# Minibinder design against a zinc-ribbon domain-containing protein

The target is a zinc-ribbon domain-containing protein from Geodermatophilaceae, possibly just one domain of it.

Target sequence: MAQLTEEQKAQRAAARRRSSALAAEEDALRHERKRQEWDANGTRLTRDEIEAGVPCHGCGQPIIDGLGDWPPLMKLTEQETREYDAAQADFAARHKDCRGYRWSMSGSRALHCGYCCPPPPLSERQLERLGTLLRASRPDPAELRTWRLTLTCDHVIDVQQHKSHGQWTTNVRHCPTCDQTRRVVTAEAQP

Starting binder sequence: MDEFEEFLFDLEENEEFGNENPLKFLVQALKLFIHYHEGNDEDYEKEVEKMSKEELKTVYKAFSHFMKKFPYVPFEILKEIKKELS

Computed backbone of the complex, before any changes:
Amino acid sequence: MAQLTEEQKAQRAAARRRSSALAAEEDALRHERKRQEWDANGTRLTRDEIEAGVPCHGCGQPIIDGLGDWPPLMKLTEQETREYDAAQADFAARHKDCRGYRWSMSGSRALHCGYCCPPPPLSERQLERLGTLLRASRPDPAELRTWRLTLTCDHVIDVQQHKSHGQWTTNVRHCPTCDQTRRVVTAEAQP
Amino acid sequence: MDEFEEFLFDLEENEEFGNENPLKFLVQALKLFIHYHEGNDEDYEKEVEKMSKEELKTVYKAFSHFMKKFPYVPFEILKEIKKELS
């Protein structure tokens, strides 16, 4: 089978970049439409409404049930296991067509769907503070260290991470050659 | 849209977390990583013992997504981020 020319490789890389950009644009539009739906329908409760006992607008179930968090799953009694399994089955039955994750309020075992009953947003103060922290962290190239990662597919990628971490921090990365997620086999800091 | 808000939307819709709230796992992940980085081995092990194998796997996924998007963030700022989310 003939090898790709340099021009063919460049054309395929450009097509991949365009496809990724279009996918990211689609995701952004989907998120904006979802946010608009939540705002228009009033489905997302505020933290004050939850504390006041307002039930979920989406499913009608209580947000806070007074039962406390589930114990660690490895430490459930047999009865707690049955209750946990029943709660999971009930959630799955009510949300079988949803793509959303499930969530519960801290101190509560009631399960809700992140698509139908999104958790309350972070406060505007939290979002402003987090945004400030991230913007102030924008990279100075001198503060980044390059790490050479060998992936399970044997491909090698170079990635950057802030030098303060001391070690490479993740065990999975997207391999651009395979176009899929791979595990990191080794990580080596570069000079 | 704020980068962190965009990250949260992506994380909340990510099927890799199954049916669990990814933000809860991110907070736990930052807690574990801070203990690990600071050498607080006993605290790290205590937190790990509270979680099932599946919960640990999900915690790690949440952390991996965060560090993949924000690898430039210094460790001291990760501590501030964990504080704001807690």
């Amino acid at each position: 089978m003939a090898q790709l020319t340099e021009e063919q490789k460049a054309q395929r890389a450009a097509a991949r970049r365009r496809s990724s950009a279009l996918a990211a644009e689609e995701d952004a539009l989907r998120h904006e439409r979802k946010r608009q739906e939540w705002d228009a329908n009033g489905t997302r409760l505020t933290r004050d409404e939850i504390e006041a006992g307002v039930p979920c607008h989406g499913c009608g179930q209580p947000i806070i049930d007074g039962l406390g968090d589930w114990p660690p799953l490895m430490k459930l009694t047999e009865q707690e296991t049955r209750e946990y399994d029943a709660a999971q089955a009930d959630f799955a039955a009510r949300h079988k067509d949803c793509r959303g994750y499930r969530w519960s309020m801290s101190g509560s075992r009631a399960l809700h769907c992140g698509y139908c009953c999104p958790p309350p947003p972070l406060s505007e103060r939290q979002l402003e503070r987090l945004g400030t922290l991230l913007r102030a962290s924008r990279p100075d190239p001198a503060e980044l260290r390059t790490w050479r990662l060998t992936l399970t597919c044997d491909h090698v990628i170079d990635v950057q991470q802030h030098k303060s971490h001391g070690q490479w921090t993740t065990n999975v990365r997207h391999c651009p050659t395979c176009d899929q997620t791979r595990r990191v086999v080794t990580a080596e800091a570069q000079p | 849209m704020d980068e962190f808000e965009e990250f949260l939307f992506d994380l909340e819709e990510n099927e890799e977390f199954g049916n669990e709230n990814p933000l809860k796992f991110l907070v736990q992940a930052l807690k574990l990583f801070i203990h690990y980085h600071e050498g607080n081995d006993e605290d790290y092990e205590k937190e790990v013992e509270k979680m099932s194998k599946e919960e640990l796997k999900t915690v790690y996924k949440a952390f991996s997504h965060f560090m993949k998007k924000f690898p430039y963030v210094p460790f001291e700022i990760l501590k501030e981020i964990k504080k704001e989310l807690s």

All structures and binding outcomes here are computed predictions, with no experimental measurements behind them.

## 1. M67S/E84V

The M67S/E84V variant, set against the starting design as the reference, is predicted to be a much weaker binder. In the reference, binder M67 lies against target H165, T169 and T170, while binder E84 forms a salt bridge with target R129. Serine offers far less nonpolar surface, and valine has no charge. Either loss could matter, but the variant cannot be placed reliably on the target.

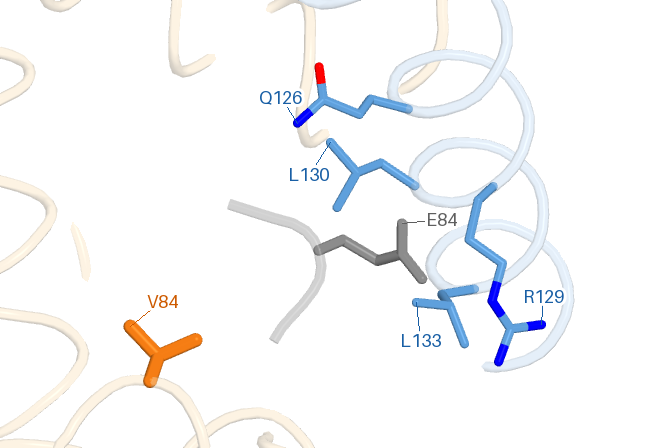
E84V overlaid on the earlier pose near target Q126, R129, L130 and L133, with the old side chain gray, the new one orange and target residues blue. Here and below, any dashes link polar atoms that lie close in one sampled model; the discussion ignores those that don't recur across predictions.

## 2. E49M/P74N

E49M/P74N is classified as strongly affinity-reducing in the prediction. Binder E49 only grazes target K75, whereas P74, in the loop before helix 5, rests against target H162. Replacing proline may loosen that loop, although the modelled complex is too uncertain to confirm this.

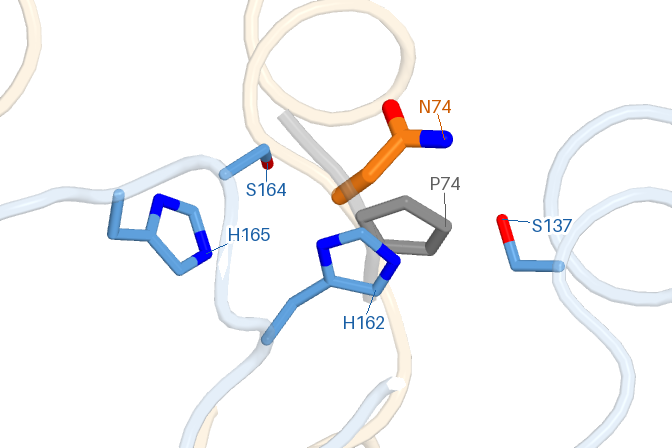
P74N with target S137, H162, S164 and H165.

## 3. S52I/P71T

If S52I/P71T is made, predicted binding is much poorer. Binder S52 touches target M74, and P71 makes a backbone-to-backbone hydrogen bond with target H162. Threonine has the backbone atoms for that bond but may hold them less firmly in position. Added bulk at position 52 is another possible cause, and no dependable pose emerges.

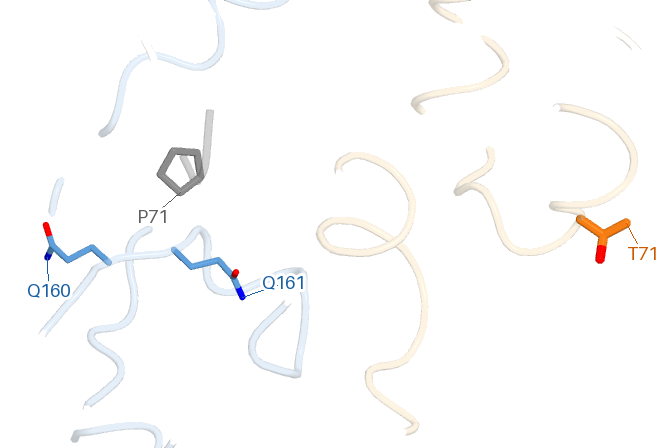
P71T overlaid on the earlier pose, beside target Q160 and Q161.

## 4. E3Y/E5Y/N19S/F70M

With E3Y/E5Y/N19S/F70M, the modelled association seems to deteriorate sharply. In the reference, binder E3 pairs with the charge of target R138, E5 lies against target L127, N19 hydrogen-bonds to the backbone of target R102, and F70 meets target L134. The variant gives up two acids and the aromatic ring at position 70. Its placement is unresolved, so their separate effects are unknown.

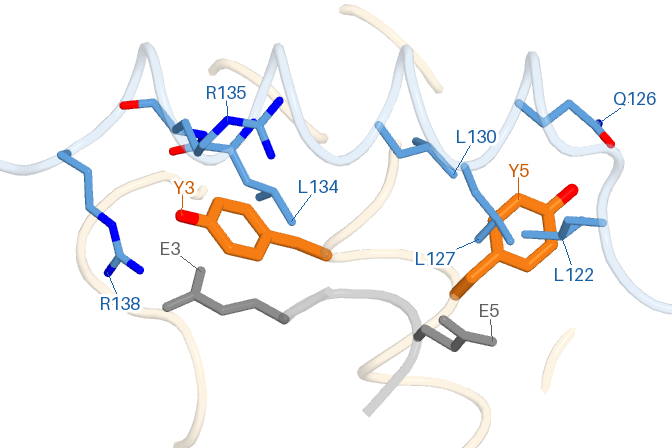
E5Y and E3Y overlaid on the earlier pose, near target L127, L134, R135 and R138.

## 5. D2N/F17Y/L23V/K24Q

The D2N/F17Y/L23V/K24Q variant is predicted to be a much stronger binder than the reference. Binder position 2 trades a salt bridge with target R135 for a hydrogen bond to the backbone of target L127 and contact with G131. In helix 2, V23 settles against target L122, which leucine only brushed, and Q24 reaches target Y101 and P119, where lysine had no lasting partner. Position 17 stays off the interface.

Elsewhere, binder F4, F33 and L85 gain contact with target L127, H165 and L130, respectively, while binder F9 leaves target H31. Closer nonpolar packing plausibly explains the gain, though no single substitution can be credited. All four are carried forward in the new reference.

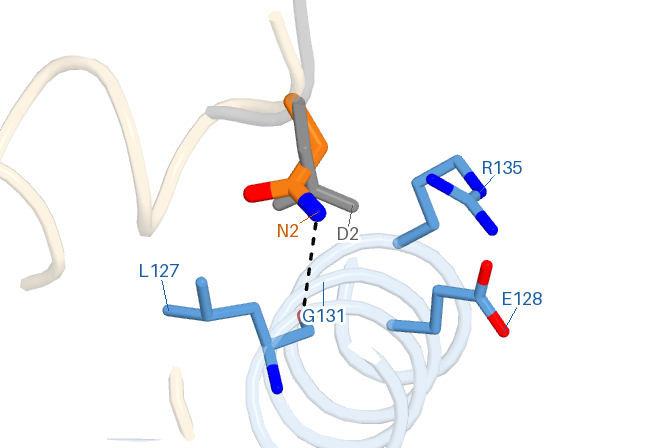
D2N, with the old binder overlaid on the new pose, near target L127, E128, G131 and R135.

## 6. L8W/E84Y

The prediction classes L8W/E84Y as affinity-reducing, and the reference stands. In binder helix 1, W8 presses against target L122 and L127, which leucine hardly reached. Y84 keeps the backbone hydrogen bond to target Q126 and adds contact with L133, but loses the salt bridge to R129. Binder I77 also leaves target L133. The extra aromatic surface may not make up for the lost charge pair and altered packing.

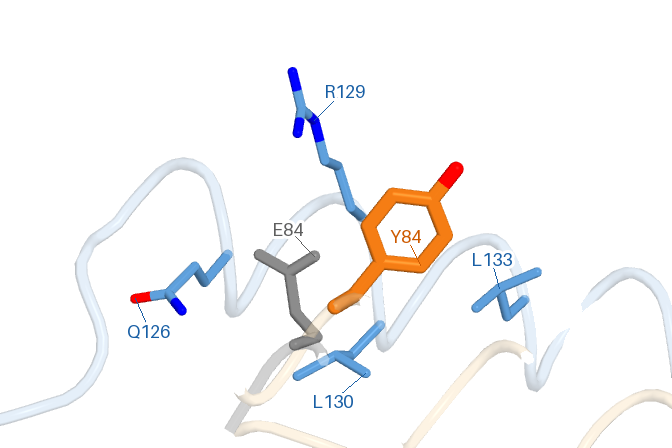
E84Y with target Q126, R129, L130 and L133.

## 7. F4Y/F75M

If F4Y/F75M is made, binding is expected to be poorer. Binder Y4 touches the same target leucines as phenylalanine (L122, L127, L130 and L134), and M75 retains the backbone hydrogen bond to target S164. Binder N21 and M67 lose contact with target Y101 and T170, respectively. A hydroxyl may be costly among leucines, but the contacts at the substituted positions do not explain the decline.

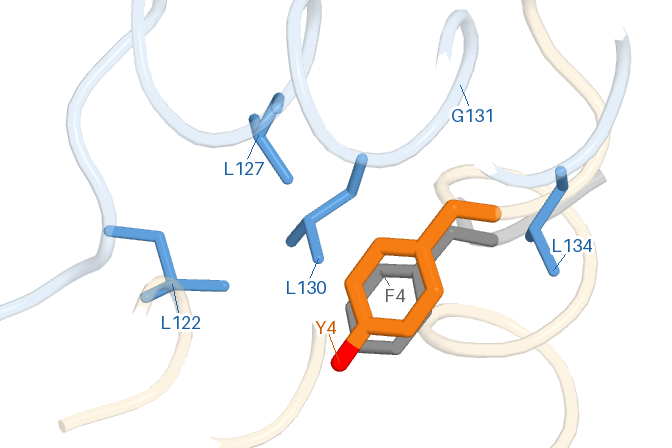
F4Y among target L122, L127, L130, G131 and L134.

## 8. Y36R/D43E/Y60T/S64A

With Y36R/D43E/Y60T/S64A, the predicted association deteriorates greatly. In the reference, binder Y36 hydrogen-bonds to target Q167, D43 to the backbone of target L73, and Y60 to target N171, while S64 skims target T170 and V172. None of the replacements keeps a steady contact. The binder shifts, its F33 leaves target H165 and T169, and its E6 finds target R173. The original polar contacts probably help set its orientation.

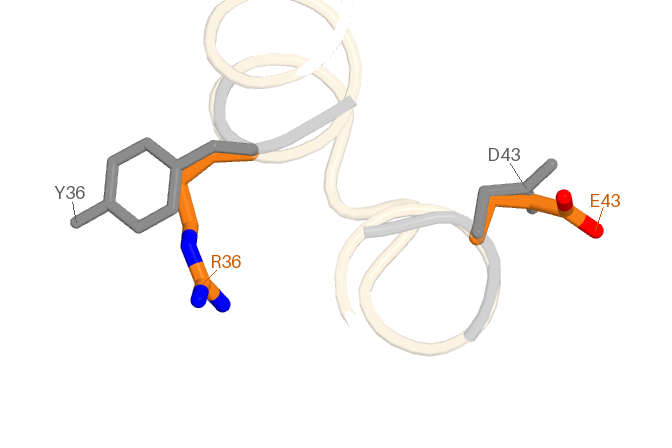
D43E and Y36R, with the old binder overlaid on the new pose and no target residue close enough to draw.

## 9. E47R/E84K

The E47R/E84K variant is predicted to bind far more weakly than the reference and has no well-defined pose. Binder E47 has only marginal contact with target Y84, but binder E84 pairs with target R129. Lysine would turn that attraction into repulsion, a plausible cause, although the two charge reversals are not separated.

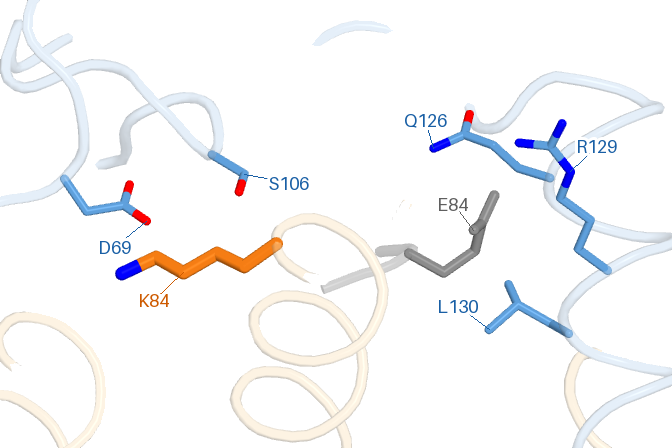
E84K overlaid on the earlier pose, near target S106, Q126, R129 and L130.

## 10. E20D/P71D/L78Q/L85I

E20D/P71D/L78Q/L85I falls in the strongly affinity-reducing class of predictions. Binder E20 is peripheral in the reference, but P71 bonds to the backbone of target H162, L78 lies against target H165, and L85 covers target L122 and L130. Losing the proline while changing the polarity or shape of both helix 5 leucines could disturb neighboring patches together. The variant's pose is too doubtful to tell.

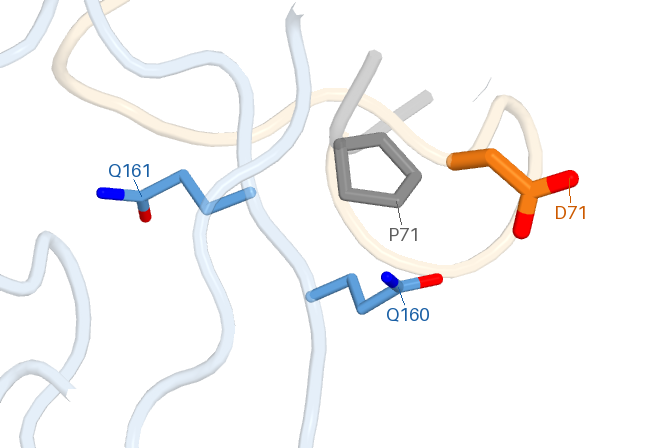
P71D overlaid on the earlier pose, beside target Q160 and Q161.

## 11. Y60M/V73Y

If Y60M/V73Y is made, computed binding is much poorer, with no trustworthy arrangement of the complex. Methionine lacks the hydroxyl that lets binder Y60 hydrogen-bond to target N171. Binder V73 sits against target S137 and bonds through its backbone to target H165, so a large ring here may crowd a closely fitted loop.

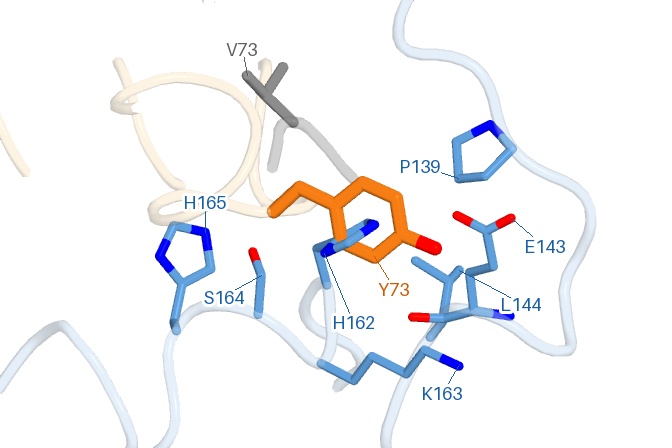
V73Y overlaid on the earlier pose, near target P139, L144, H162 and H165.

## 12. N19R/F33N/D43F/K50T

With N19R/F33N/D43F/K50T, the modelled association seems to worsen severely. In the reference, binder N19 hydrogen-bonds to target A28 and R35, F33 covers target H165 and T169, and D43 bonds to the backbone of target L73. Binder K50 hydrogen-bonds to target Y84 and Q88, despite the nearby positive charge of target R102. The replacements probably sacrifice aromatic packing, a hydrogen-bond acceptor and lysine's reach, though no reliable pose shows this.

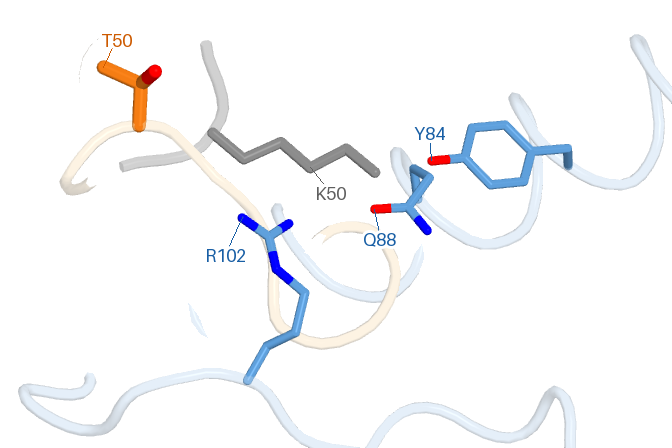
K50T overlaid on the earlier pose, with target Y84, Q88 and R102.

## 13. E3W/G18L/K50Y/M67S

Set against the reference, E3W/G18L/K50Y/M67S is expected to be a much weaker binder, and its position on the target is unclear. Binder E3 now only brushes target L134, and G18 has no steady partner. K50Y puts a rigid ring in place of the flexible amine-bearing chain that reaches target Y84 and Q88. M67S again strips surface from beside target H165, T169 and T170. Its recurrence makes it a suspect, but it is never tested alone.

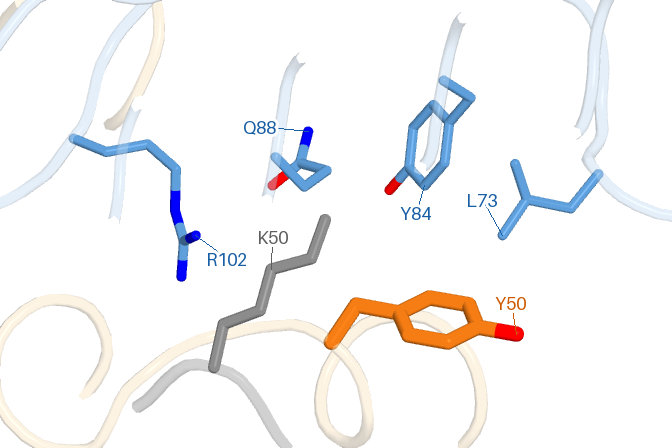
K50Y overlaid on the earlier pose, near target L73, Y84, Q88 and R102.

## 14. P71T/L85H

The computed classification for P71T/L85H is strongly affinity-reducing, without a credible pose. Binder L85 fits against target L122 and L130, a nonpolar setting that likely suits histidine poorly. P71 supplies the backbone bond to target H162. Threonine and aspartate here both accompany large losses, consistent with a need for proline's rigidity, although other substitutions are always present.

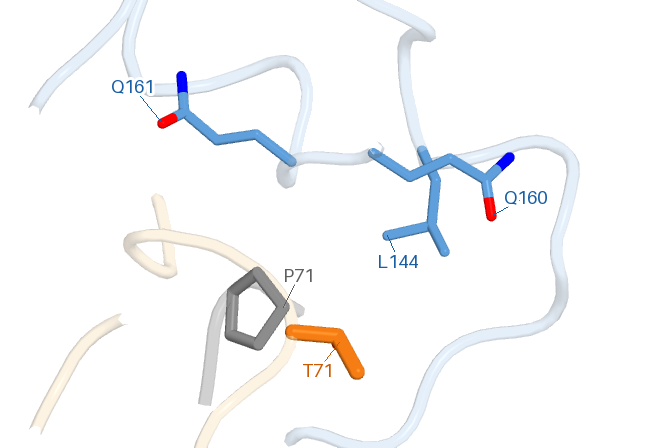
P71T overlaid on the earlier pose, near target L144, Q160 and Q161.

## 15. F4M/E5D/N21D/E84K

If F4M/E5D/N21D/E84K is made, binding is predicted to be far poorer. Binder F4 loses the ring that spans the target's leucine patch, E5 is shortened beside target L127, and N21 gains a charge beside target Y101. E84K again points a positive charge toward target R129. Any of these might contribute, as the model leaves the complex unsettled.

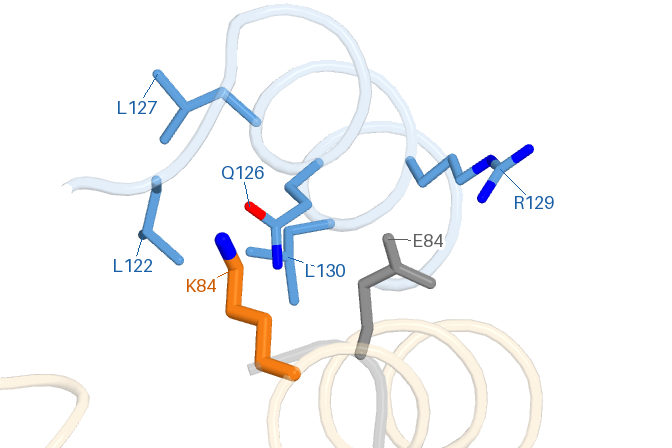
E84K overlaid on the earlier pose, near target Q126, R129 and L130.

## 16. N2D/E20D/Y60F/P74S

With N2D/E20D/Y60F/P74S, the computed association deteriorates markedly. Binder D2 recovers the salt bridge to target R135 at the expense of target L127 and G131, and D20 remains peripheral. F60, lacking a hydroxyl, leaves target T170 and N171, while S74 leaves target H162. The binder moves, and its F33 and Y36 lose their hold on target H165, T169 and Q167. New contacts from binder E6 and D10 to target residues 171–173 apparently do not compensate.

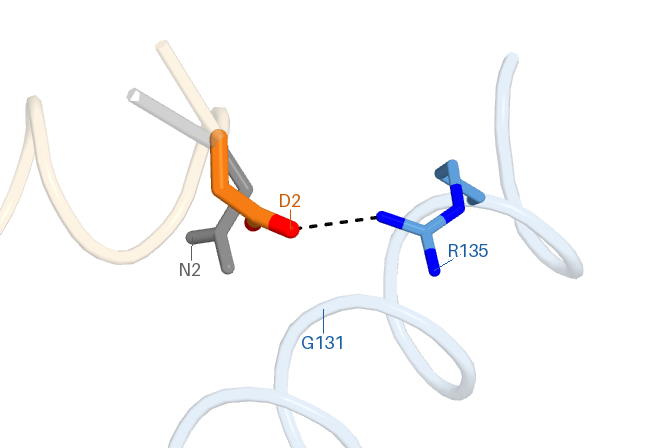
N2D, with the old binder overlaid on the new pose, near target G131 and R135.

## 17. D43W/F63K

The D43W/F63K variant is a weaker predicted binder than the reference. Binder W43 still touches target L73 but loses both the hydrogen bond to its backbone and the contact with target P72. K63 exchanges phenylalanine's packing against target T169 for a hydrogen bond to that residue's backbone. Binder I77 leaves target L133, while E47, E55 and F75 gain contacts. A small polar group at 43 and a ring at 63 may simply fit better.

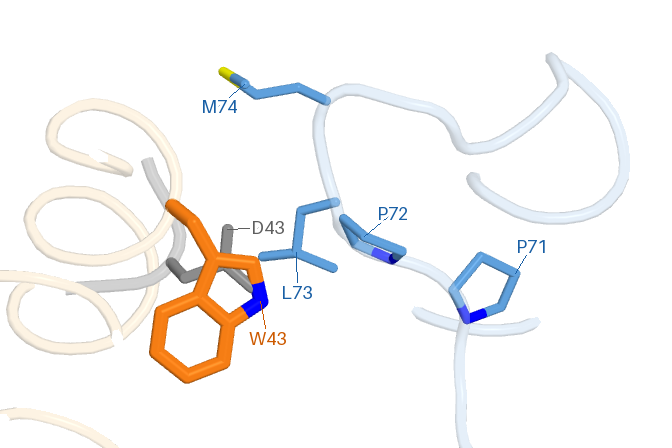
D43W with target P71, P72, L73 and M74.

## 18. N19G/F25D

N19G/F25D is classified as affinity-enhancing in the prediction. Binder G19 gives up asparagine's hydrogen bonds to target A28 and R35, and position 25 has no steady target contact before or after. Binder N40 newly meets target P72. These contacts do little to explain the gain, which might reflect a more relaxed loop or a change within helix 2. Both substitutions are carried forward.

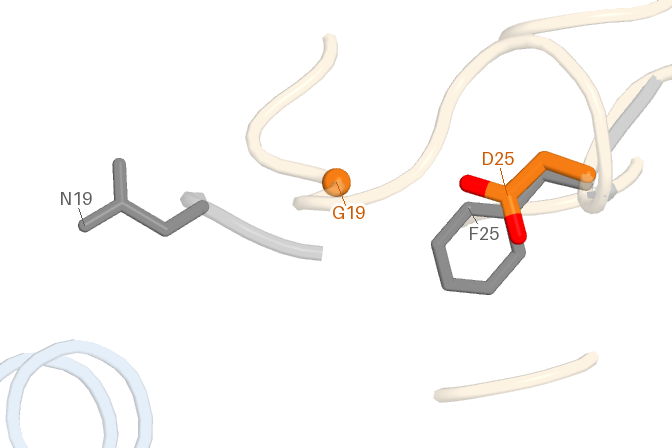
N19G and F25D, with the old binder overlaid on the new pose and no target residue close enough to draw.

## Final design

Candidate 18 is the best overall, carrying D2N/F17Y/N19G/L23V/K24Q/F25D. It is predicted to bind much better than the starting design, with a confidently modelled interface.

Final binder sequence: MNEFEEFLFDLEENEEYGGENPVQDLVQALKLFIHYHEGNDEDYEKEVEKMSKEELKTVYKAFSHFMKKFPYVPFEILKEIKKELS

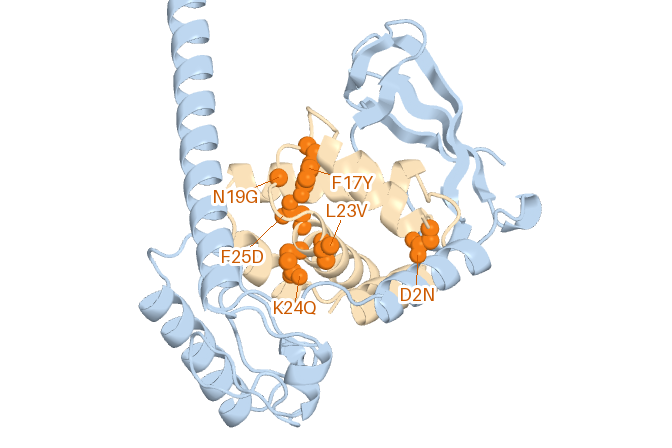
The final complex, with the target pale blue, the binder pale orange and side chains that differ from the start as orange spheres.

## What the predictions favor

Because every candidate combines substitutions, preferences at individual positions are inferences.

The predictions favor nonpolar coverage of target L122, L127, L130, L133 and L134, supplied by binder F4, V23, F70, I77, I81 and L85. A second patch, around target H165, T169 and T170, suits the large hydrophobic side chains of binder F33, F63, M67 and L78. The binder loop from P71 to F75 makes backbone hydrogen bonds with target H162, S164 and H165, and fares best with both prolines and the compact V73.

Among polar positions, the predictions favor binder Y36 toward target Q167, H37 toward the backbone of target S164 and H165, D43 toward the backbone of target L73, and K50 toward target Y84 and Q88. Neutral amides at binder positions 2 and 24 belong to the largest predicted gain. Binder E84 and Y60 also appear worth keeping, since every candidate replacing them fares worse, although the final model shows neither the E84 salt bridge nor a steady Y60 contact.

The predictions disfavor positive charge facing target R129, polar or smaller replacements on the hydrophobic patches, and loss of the loop prolines. Added aromatic bulk accompanies no predicted gain at the interface positions tried, while both improved candidates leave the main anchoring side chains intact.